# Designing a nanobody against a VOC family protein

This site on a VOC family protein from Hyphomicrobiales mixes aromatic and aliphatic side chains with acidic and basic ones, spread over strands and loops. A binder must cover the greasy surface without leaving buried polar groups short of partners. Every structure and binding change described here is a computed prediction, not an experimental observation.

Target sequence: MQLWQNSKEYPLTSTDLKFRGGRNIAMKLPPHQYEATITFYRDTLGLDVKQTSDNSHAVDYGPIRLWLDRCVKASHAELWLDIGTNDTKAAAQHLAQKDVVRCDAIEELPANFDGYWIASPAGVVHIVSGYEDSGAV

Starting nanobody: QVKLQESGGGLVQPGGSLRLSCASSVPIFSFDIVGWYRQAPGKQRELVAGIRPFGRRDYADSVKGRFTISRDDAKNTVFLQMNSLTTEDTAVYYCNAKNFEGKDTYDYWGQGTQVTVSS

Here is the predicted structure of the unmutated complex.
């Protein structure tokens, strides 16, 4: 069992795969809940809320950027999270080996975007995308 | 200083295509939104397309299906692919980036690039 471990140490791969949590959360809201949710964060809680498009607002949620997105096809509210990685290709292989579910059809990403959608075991949607290796975060 | 520099504008015939580029002096992922606005003569500046750090894109109804926003984080560049252009698309196109800090919105603008669609 241990004899081949003593002969010669094989070099590790040149890059250790890493993940980190991102700071963006998207709340995907059915149309009938969208305006009331904006009112709740902006007026009831008094948080800073800015309209960013016809169908989206950004909430200053401390260290988190909370996006409120109108989703005409949504039947209930969901929170979508983000995960950064130092190697999106290696991460995809790692996640596939662990039987993590891809859900890339859930929202179209830009052509050549370096990222993809996954679902956690509880069905929570996450985007996986790259980050700078030398960043302070 | 954040600096945004547009390129790729010009004269094109109806039905033609152009690709606009916006180079940023800082990483694109550091902004809350990056996108494109346009202003035609006598009109207010309007959002054309926006992209968030992690992929959600928003388009004006008038360009949906014809224009595509994308980004290349390694090159600190945002692109606008404009297909099936009409004379109604003639405008100055501005790159815009936004950061939100508490009550403040910090907007950064390029100088603009002219797109003219005429036969």

Numbering runs sequentially along each chain, with no antibody scheme. Substitutions are always in the binder, and target residues are marked as such. Each mutant is made from and compared with the incumbent, the best design so far.

## CDR2 and the target's strands and loops

Problem: What happens to binding if we change proline 53 to tyrosine and arginine 56 to asparagine?

Solution: Predicted binding is roughly unchanged, so the starting design remains the incumbent. Tyr53, like the proline, only grazes the target. Asn56 gives up salt bridges to target Asp69 and Glu107 but hydrogen-bonds to the latter, which may partly compensate.

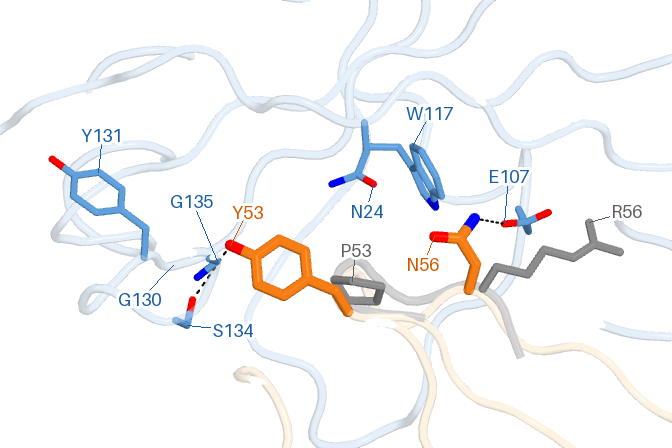
Proline 53 to tyrosine and arginine 56 to asparagine near target Asn24 and Glu107, with old side chains gray, new ones orange and target residues blue. Dashes in these pictures mark polar contacts in a single prediction; the text counts only contacts that most of the models share.

Problem: If we change phenylalanine 54 to proline, do we lose affinity?

Solution: No, modelled affinity is kept, and the incumbent stays. Phe54 lies against target Asn24, Asp82, Ile127 and Ser129, of which proline keeps only Ile127. New contacts elsewhere, including a salt bridge from binder Arg71 to target Asp133, may offset the loss.

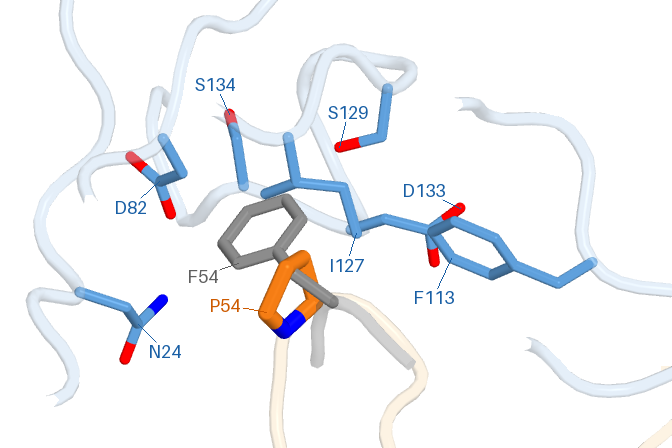
Phenylalanine 54 to proline, with target Asn24, Asp82 and Ile127.

Problem: Determine whether changing proline 53 to glycine and arginine 57 to tyrosine retains, exceeds or falls short of the incumbent's binding.

Solution: The mutant is predicted to retain it and is not adopted. Position 53 still just brushes target Phe113. Tyr57 replaces the salt bridge to target Glu108 with a hydrogen bond and spreads along target Glu108, Leu109 and Pro110, apparently an even trade.

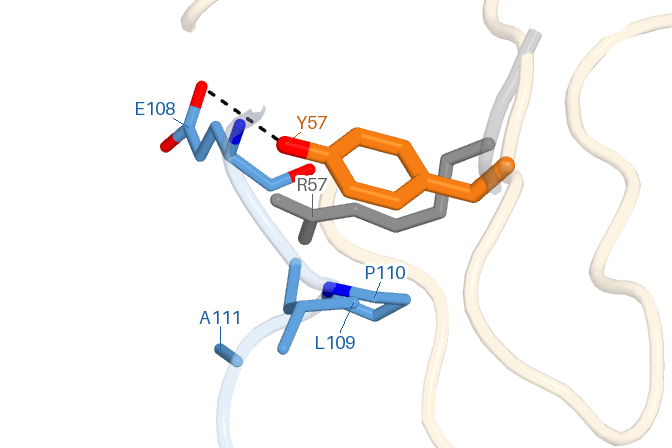
Arginine 57 to tyrosine, with target Glu108, Leu109 and Pro110.

Problem: Does changing arginine 52 to valine make a poorer binder?

Solution: No, the prediction is an equivalent binder, and the incumbent stands. Valine still rests on target Trp67. It loses the salt bridge to target Asp69 but also removes a positive charge near target Lys28, and these effects may cancel.

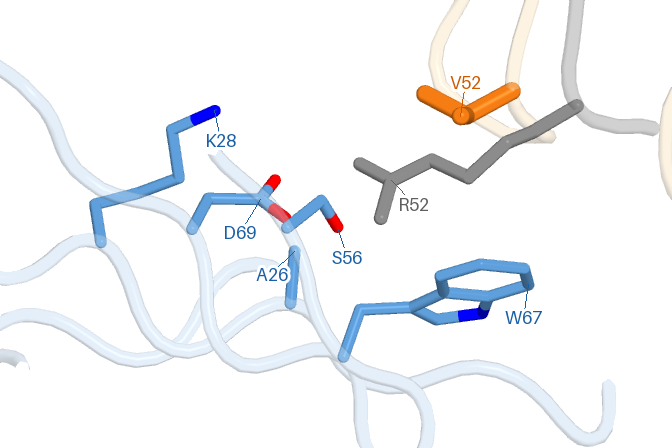
Arginine 52 to valine, with target Lys28, Trp67 and Asp69.

## Around target Lys50 and Thr52

Problem: How does binding respond if we change isoleucine 33 to tyrosine and lysine 103 to asparagine?

Solution: Predicted binding weakens, and the mutant is dropped. In the incumbent, Ile33 of CDR1 sits against target Thr52 and Trp67, while Lys103 of CDR3 makes backbone hydrogen bonds with target Asp48 and Lys50. The mutant cannot be placed reliably, so contacts cannot say which substitution hurts.

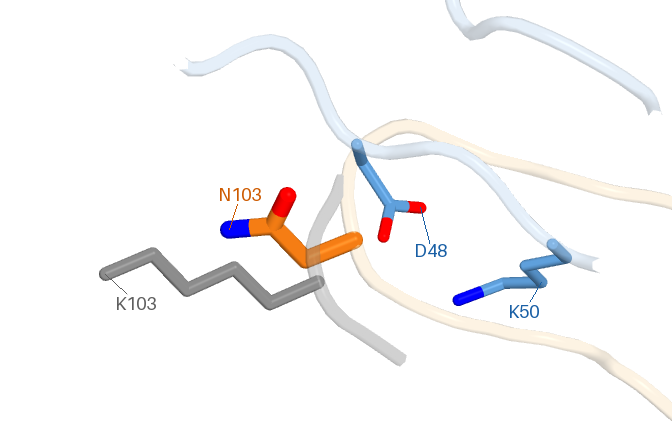
Lysine 103 to asparagine, with target Asp48 and Lys50.

Problem: Do we lose affinity by changing phenylalanine 100 to isoleucine?

Solution: No, computed affinity holds, and the incumbent stays. Phe100 of CDR3 covers target Lys50, Thr52, Ala58 and Arg65, whereas isoleucine hardly reaches the surface. Fresh packing by binder Pro53 and Phe54 may make up the difference.

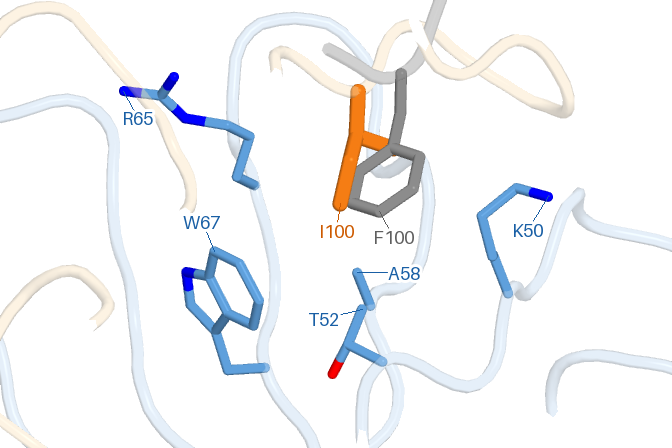
Phenylalanine 100 to isoleucine, with target Lys50, Thr52, Ala58 and Arg65.

Problem: Does changing aspartate 58 to glutamate and phenylalanine 100 to isoleucine retain, exceed or fall short of the incumbent's binding?

Solution: It retains it in the model, and neither substitution is kept. Position 58 of CDR2 still meets target Ser53. Ile100 loses the ring's packing and makes a backbone hydrogen bond with target Arg23 instead of Arg65, again suggesting that the ring is dispensable.

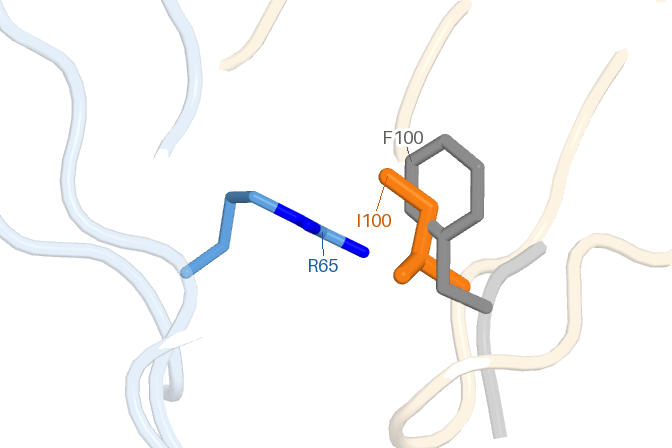
Phenylalanine 100 to isoleucine near target Arg65, with the old binder laid onto the new pose.

## CDR2 between target Asp69 and Phe113

Problem: Is the binder poorer after changing arginine 52 to glutamate and arginine 56 to isoleucine?

Solution: Yes, it is predicted to be poorer and is discarded. The pose shifts, the arginines' salt bridges vanish, and Glu52 lies near target Asp69. Repulsion and lost charge pairing plausibly outweigh its new hydrogen bonds to target Thr52 and Ser56, though neither substitution is tested alone.

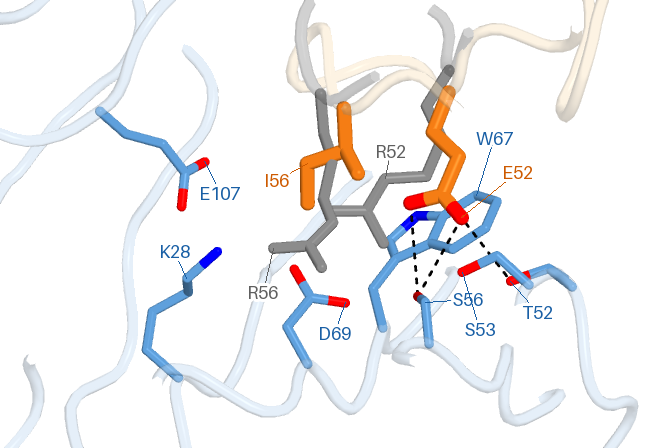
Arginine 52 to glutamate and arginine 56 to isoleucine, with target Asp69 and Glu107.

Problem: What happens to binding if we change glycine 55 to aspartate?

Solution: Very little, by prediction, so the incumbent remains. Asp55 presses against target Leu109, Pro110 and Phe113, which glycine only skims. The binder shifts, however, and loses salt bridges to target Glu107 and Glu108, perhaps cancelling the benefit.

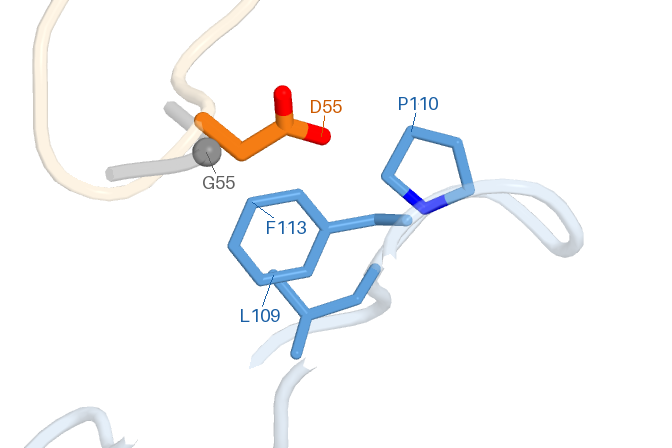
Glycine 55 to aspartate, with target Leu109, Pro110 and Phe113.

Problem: If we change glycine 55 to alanine and aspartate 58 to alanine, do we lose affinity?

Solution: No, predicted affinity rises, and this mutant becomes the incumbent. Ala55 settles on target Pro110 and Phe113, while Ala58 nearly releases target Ser53. The pose shifts, bringing binder Pro53 onto target Asn24 and Trp67. A methyl group at 55 plausibly suits its nonpolar neighbours, but the credit belongs to the pair.

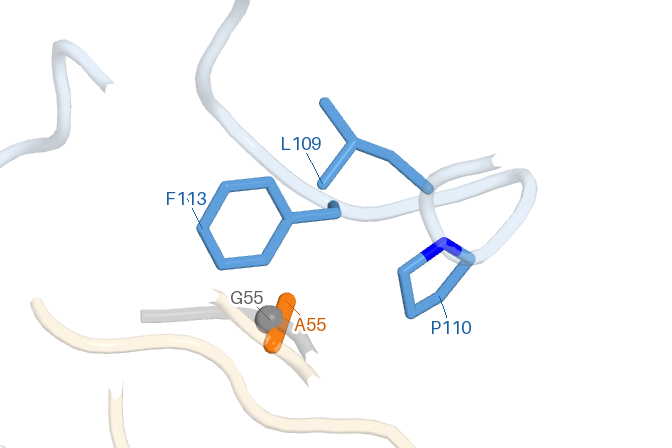
Glycine 55 to alanine, with target Leu109, Pro110 and Phe113.

Problem: Determine whether changing arginine 52 to asparagine retains, exceeds or falls short of the incumbent's binding.

Solution: Modelled binding exceeds it, and Asn52 is carried forward. It stays against target Trp67 while giving up bonds to target Ser56 and Asp69. Binder Arg56 now pairs with that aspartate, and binder Ile33 and Phe54 close on the tryptophan. A shorter side chain may let its neighbours settle, although valine's neutral result in the starting design suggests that polarity or context also matters.

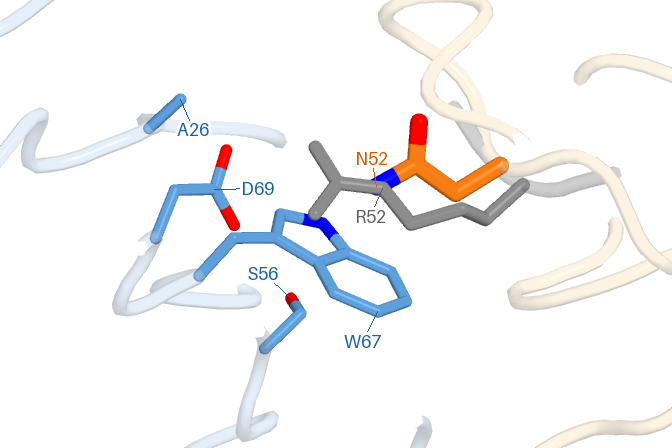
Arginine 52 to asparagine, with target Ser56, Trp67 and Asp69.

## CDR1 and CDR2 across the site

Problem: Does changing aspartate 32 to leucine give a poorer binder?

Solution: Yes, a far poorer one by prediction, and it is rejected. Asp32 forms salt bridges with target Arg23 and Arg65. Leucine keeps only the packing against target Trp67, probably leaving those positive charges without a partner.

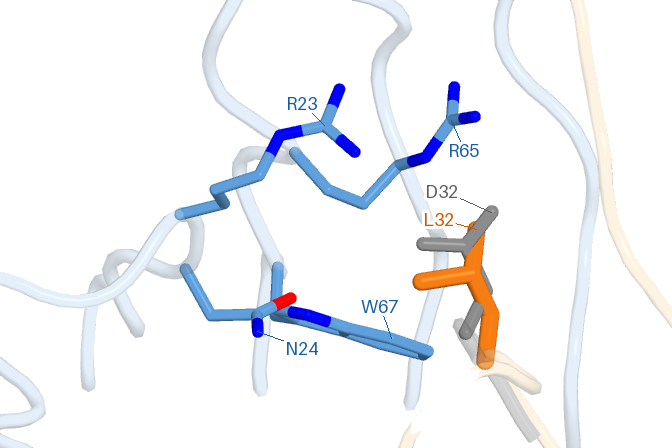
Aspartate 32 to leucine, with target Arg23, Arg65 and Trp67.

Problem: What becomes of binding if we change phenylalanine 54 to tryptophan and arginine 56 to aspartate?

Solution: Computed binding is much weaker, so the incumbent stays. Phe54 by now occupies a pocket lined by target residues including Ile25, Trp67, Trp80 and Trp117, and Arg56 pairs with target Asp69 and Glu107. The mutant has no trustworthy pose, so crowding by tryptophan and repulsion of aspartate remain conjectures.

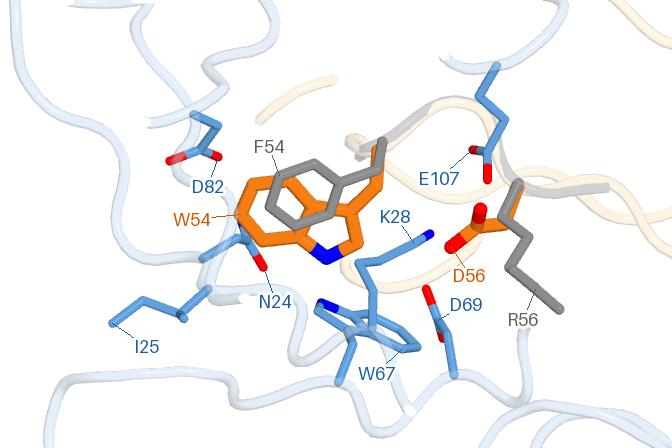
Phenylalanine 54 to tryptophan and arginine 56 to aspartate, laid onto the earlier design's pose, with target Trp67, Asp69 and Glu107.

Problem: Do we lose affinity on changing proline 27 to aspartate and phenylalanine 29 to tyrosine?

Solution: No, we gain predicted affinity, and both substitutions join the incumbent. Phe29 leans on target Tyr131, whereas Tyr29 hydrogen-bonds to target Asn24, Asp82 and the Arg23 backbone. Position 27 goes from no stable contact to grazing target Arg20. The new hydroxyl is an appealing explanation, but no mutant isolates it.

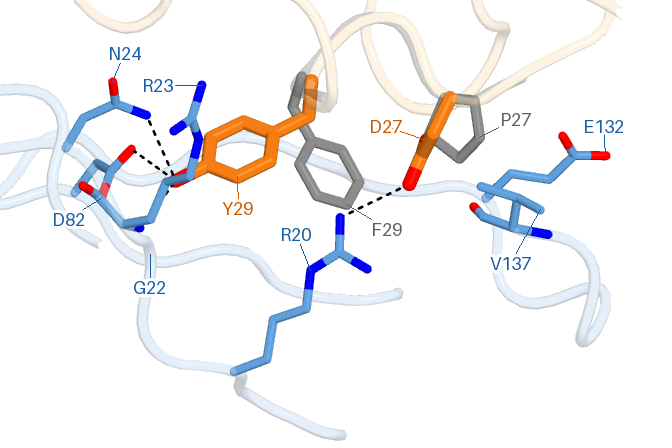
Proline 27 to aspartate and phenylalanine 29 to tyrosine, with target Arg20, Arg23, Asn24 and Asp82.

Problem: Does changing serine 30 to histidine and arginine 57 to threonine retain, exceed or fall short of the incumbent's binding?

Solution: It is expected to retain it, and the incumbent is unchanged. Ser30 has no lasting contact, and histidine merely brushes target Arg23. Thr57 loses the hydrogen bond to the target Glu108 backbone and most contact with target Pro110, suggesting that these contribute little.

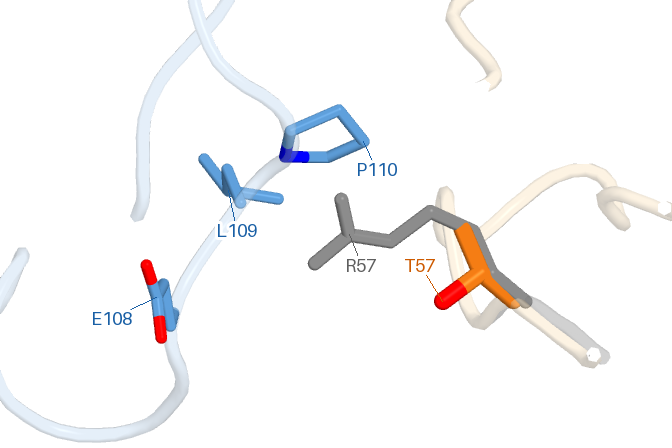
Arginine 57 to threonine, with target Glu108, Leu109 and Pro110.

Problem: Is the binder poorer if we change aspartate 32 to glutamate and isoleucine 51 to serine?

Solution: Yes, far poorer in the model, and the mutant is set aside. Glu32 forms salt bridges with target Arg23 and Arg65, and Ser51 loses only a faint contact with target Pro110. Yet binder Tyr29 loses its hydrogen bonds to target Arg23 and Asn24. The longer acid may displace CDR1, or serine may support CDR2 less well.

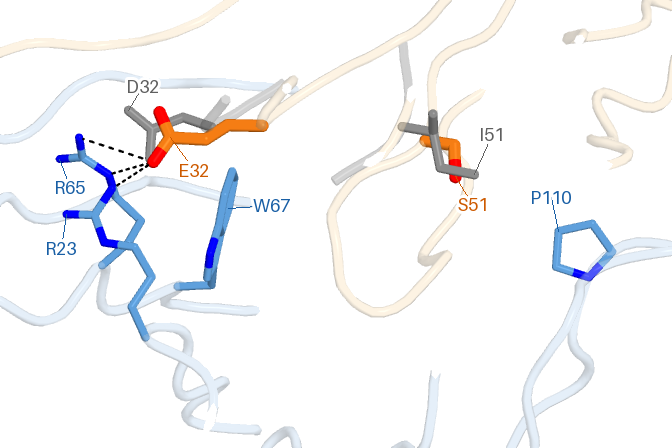
Aspartate 32 to glutamate and isoleucine 51 to serine, with target Arg23, Arg65 and Pro110.

Problem: What happens to binding if we change tyrosine 29 to glutamate and phenylalanine 54 to tyrosine?

Solution: Predicted binding falls sharply, and the incumbent holds. Glu29 trades hydrogen bonds for a salt bridge to target Arg20 and contact with target Tyr131. Tyr54 stays in the pocket and adds hydrogen bonds to the target backbone. Burying its hydroxyl may cost more than those bonds repay, or losing Tyr29 may dominate.

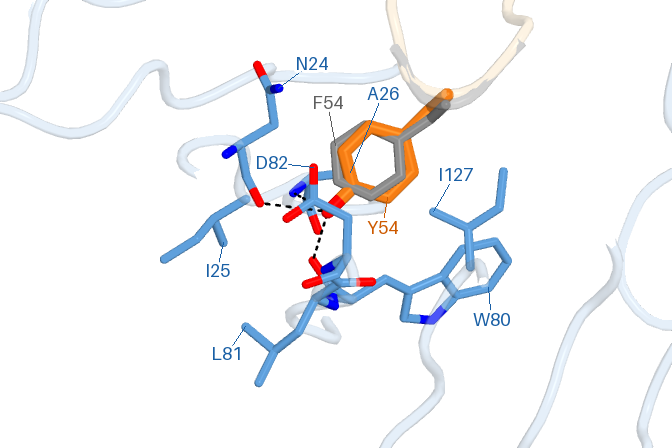
Phenylalanine 54 to tyrosine, with target Asn24, Ala26, Trp80 and Asp82.

## The whole interface

The best design carries Asp27, Tyr29, Asn52, Ala55 and Ala58. It is predicted to bind far better than the start, with a confidently modelled interface.

Final nanobody: QVKLQESGGGLVQPGGSLRLSCASSVDIYSFDIVGWYRQAPGKQRELVAGINPFARRAYADSVKGRFTISRDDAKNTVFLQMNSLTTEDTAVYYCNAKNFEGKDTYDYWGQGTQVTVSS

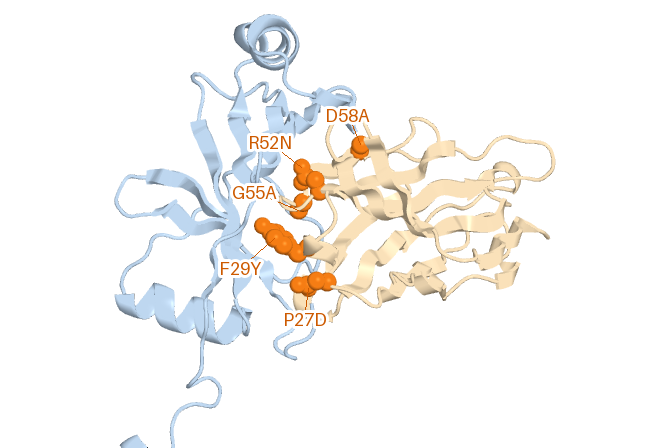
The final complex, with the target pale blue, the binder pale orange and side chains that differ from the start as orange spheres.

In CDR1, the predictions favor a short acid at 32 beside target Arg65, and tyrosine at 29, introduced with Asp27, bonding to target Asn24 and Asp82. In CDR2, they favor compact, neutral Asn52 against target Trp67, Phe54 in the largely hydrophobic pocket, and Arg56 facing target Asp69 and Glu107, although the starting design tolerates Pro54 or Asn56. Ala55, introduced with Ala58, covers target Pro110 and Phe113. Binder Ile33 and CDR3 complete the interface, with positions 53, 57 and 100 appearing comparatively permissive.

The clearest thing to avoid is replacing the acid at 32 with a hydrophobic side chain. Paired substitutions also caution, less decisively, against lengthening that acid, enlarging residues 33 or 54, and placing acids at 29, 52 or 56.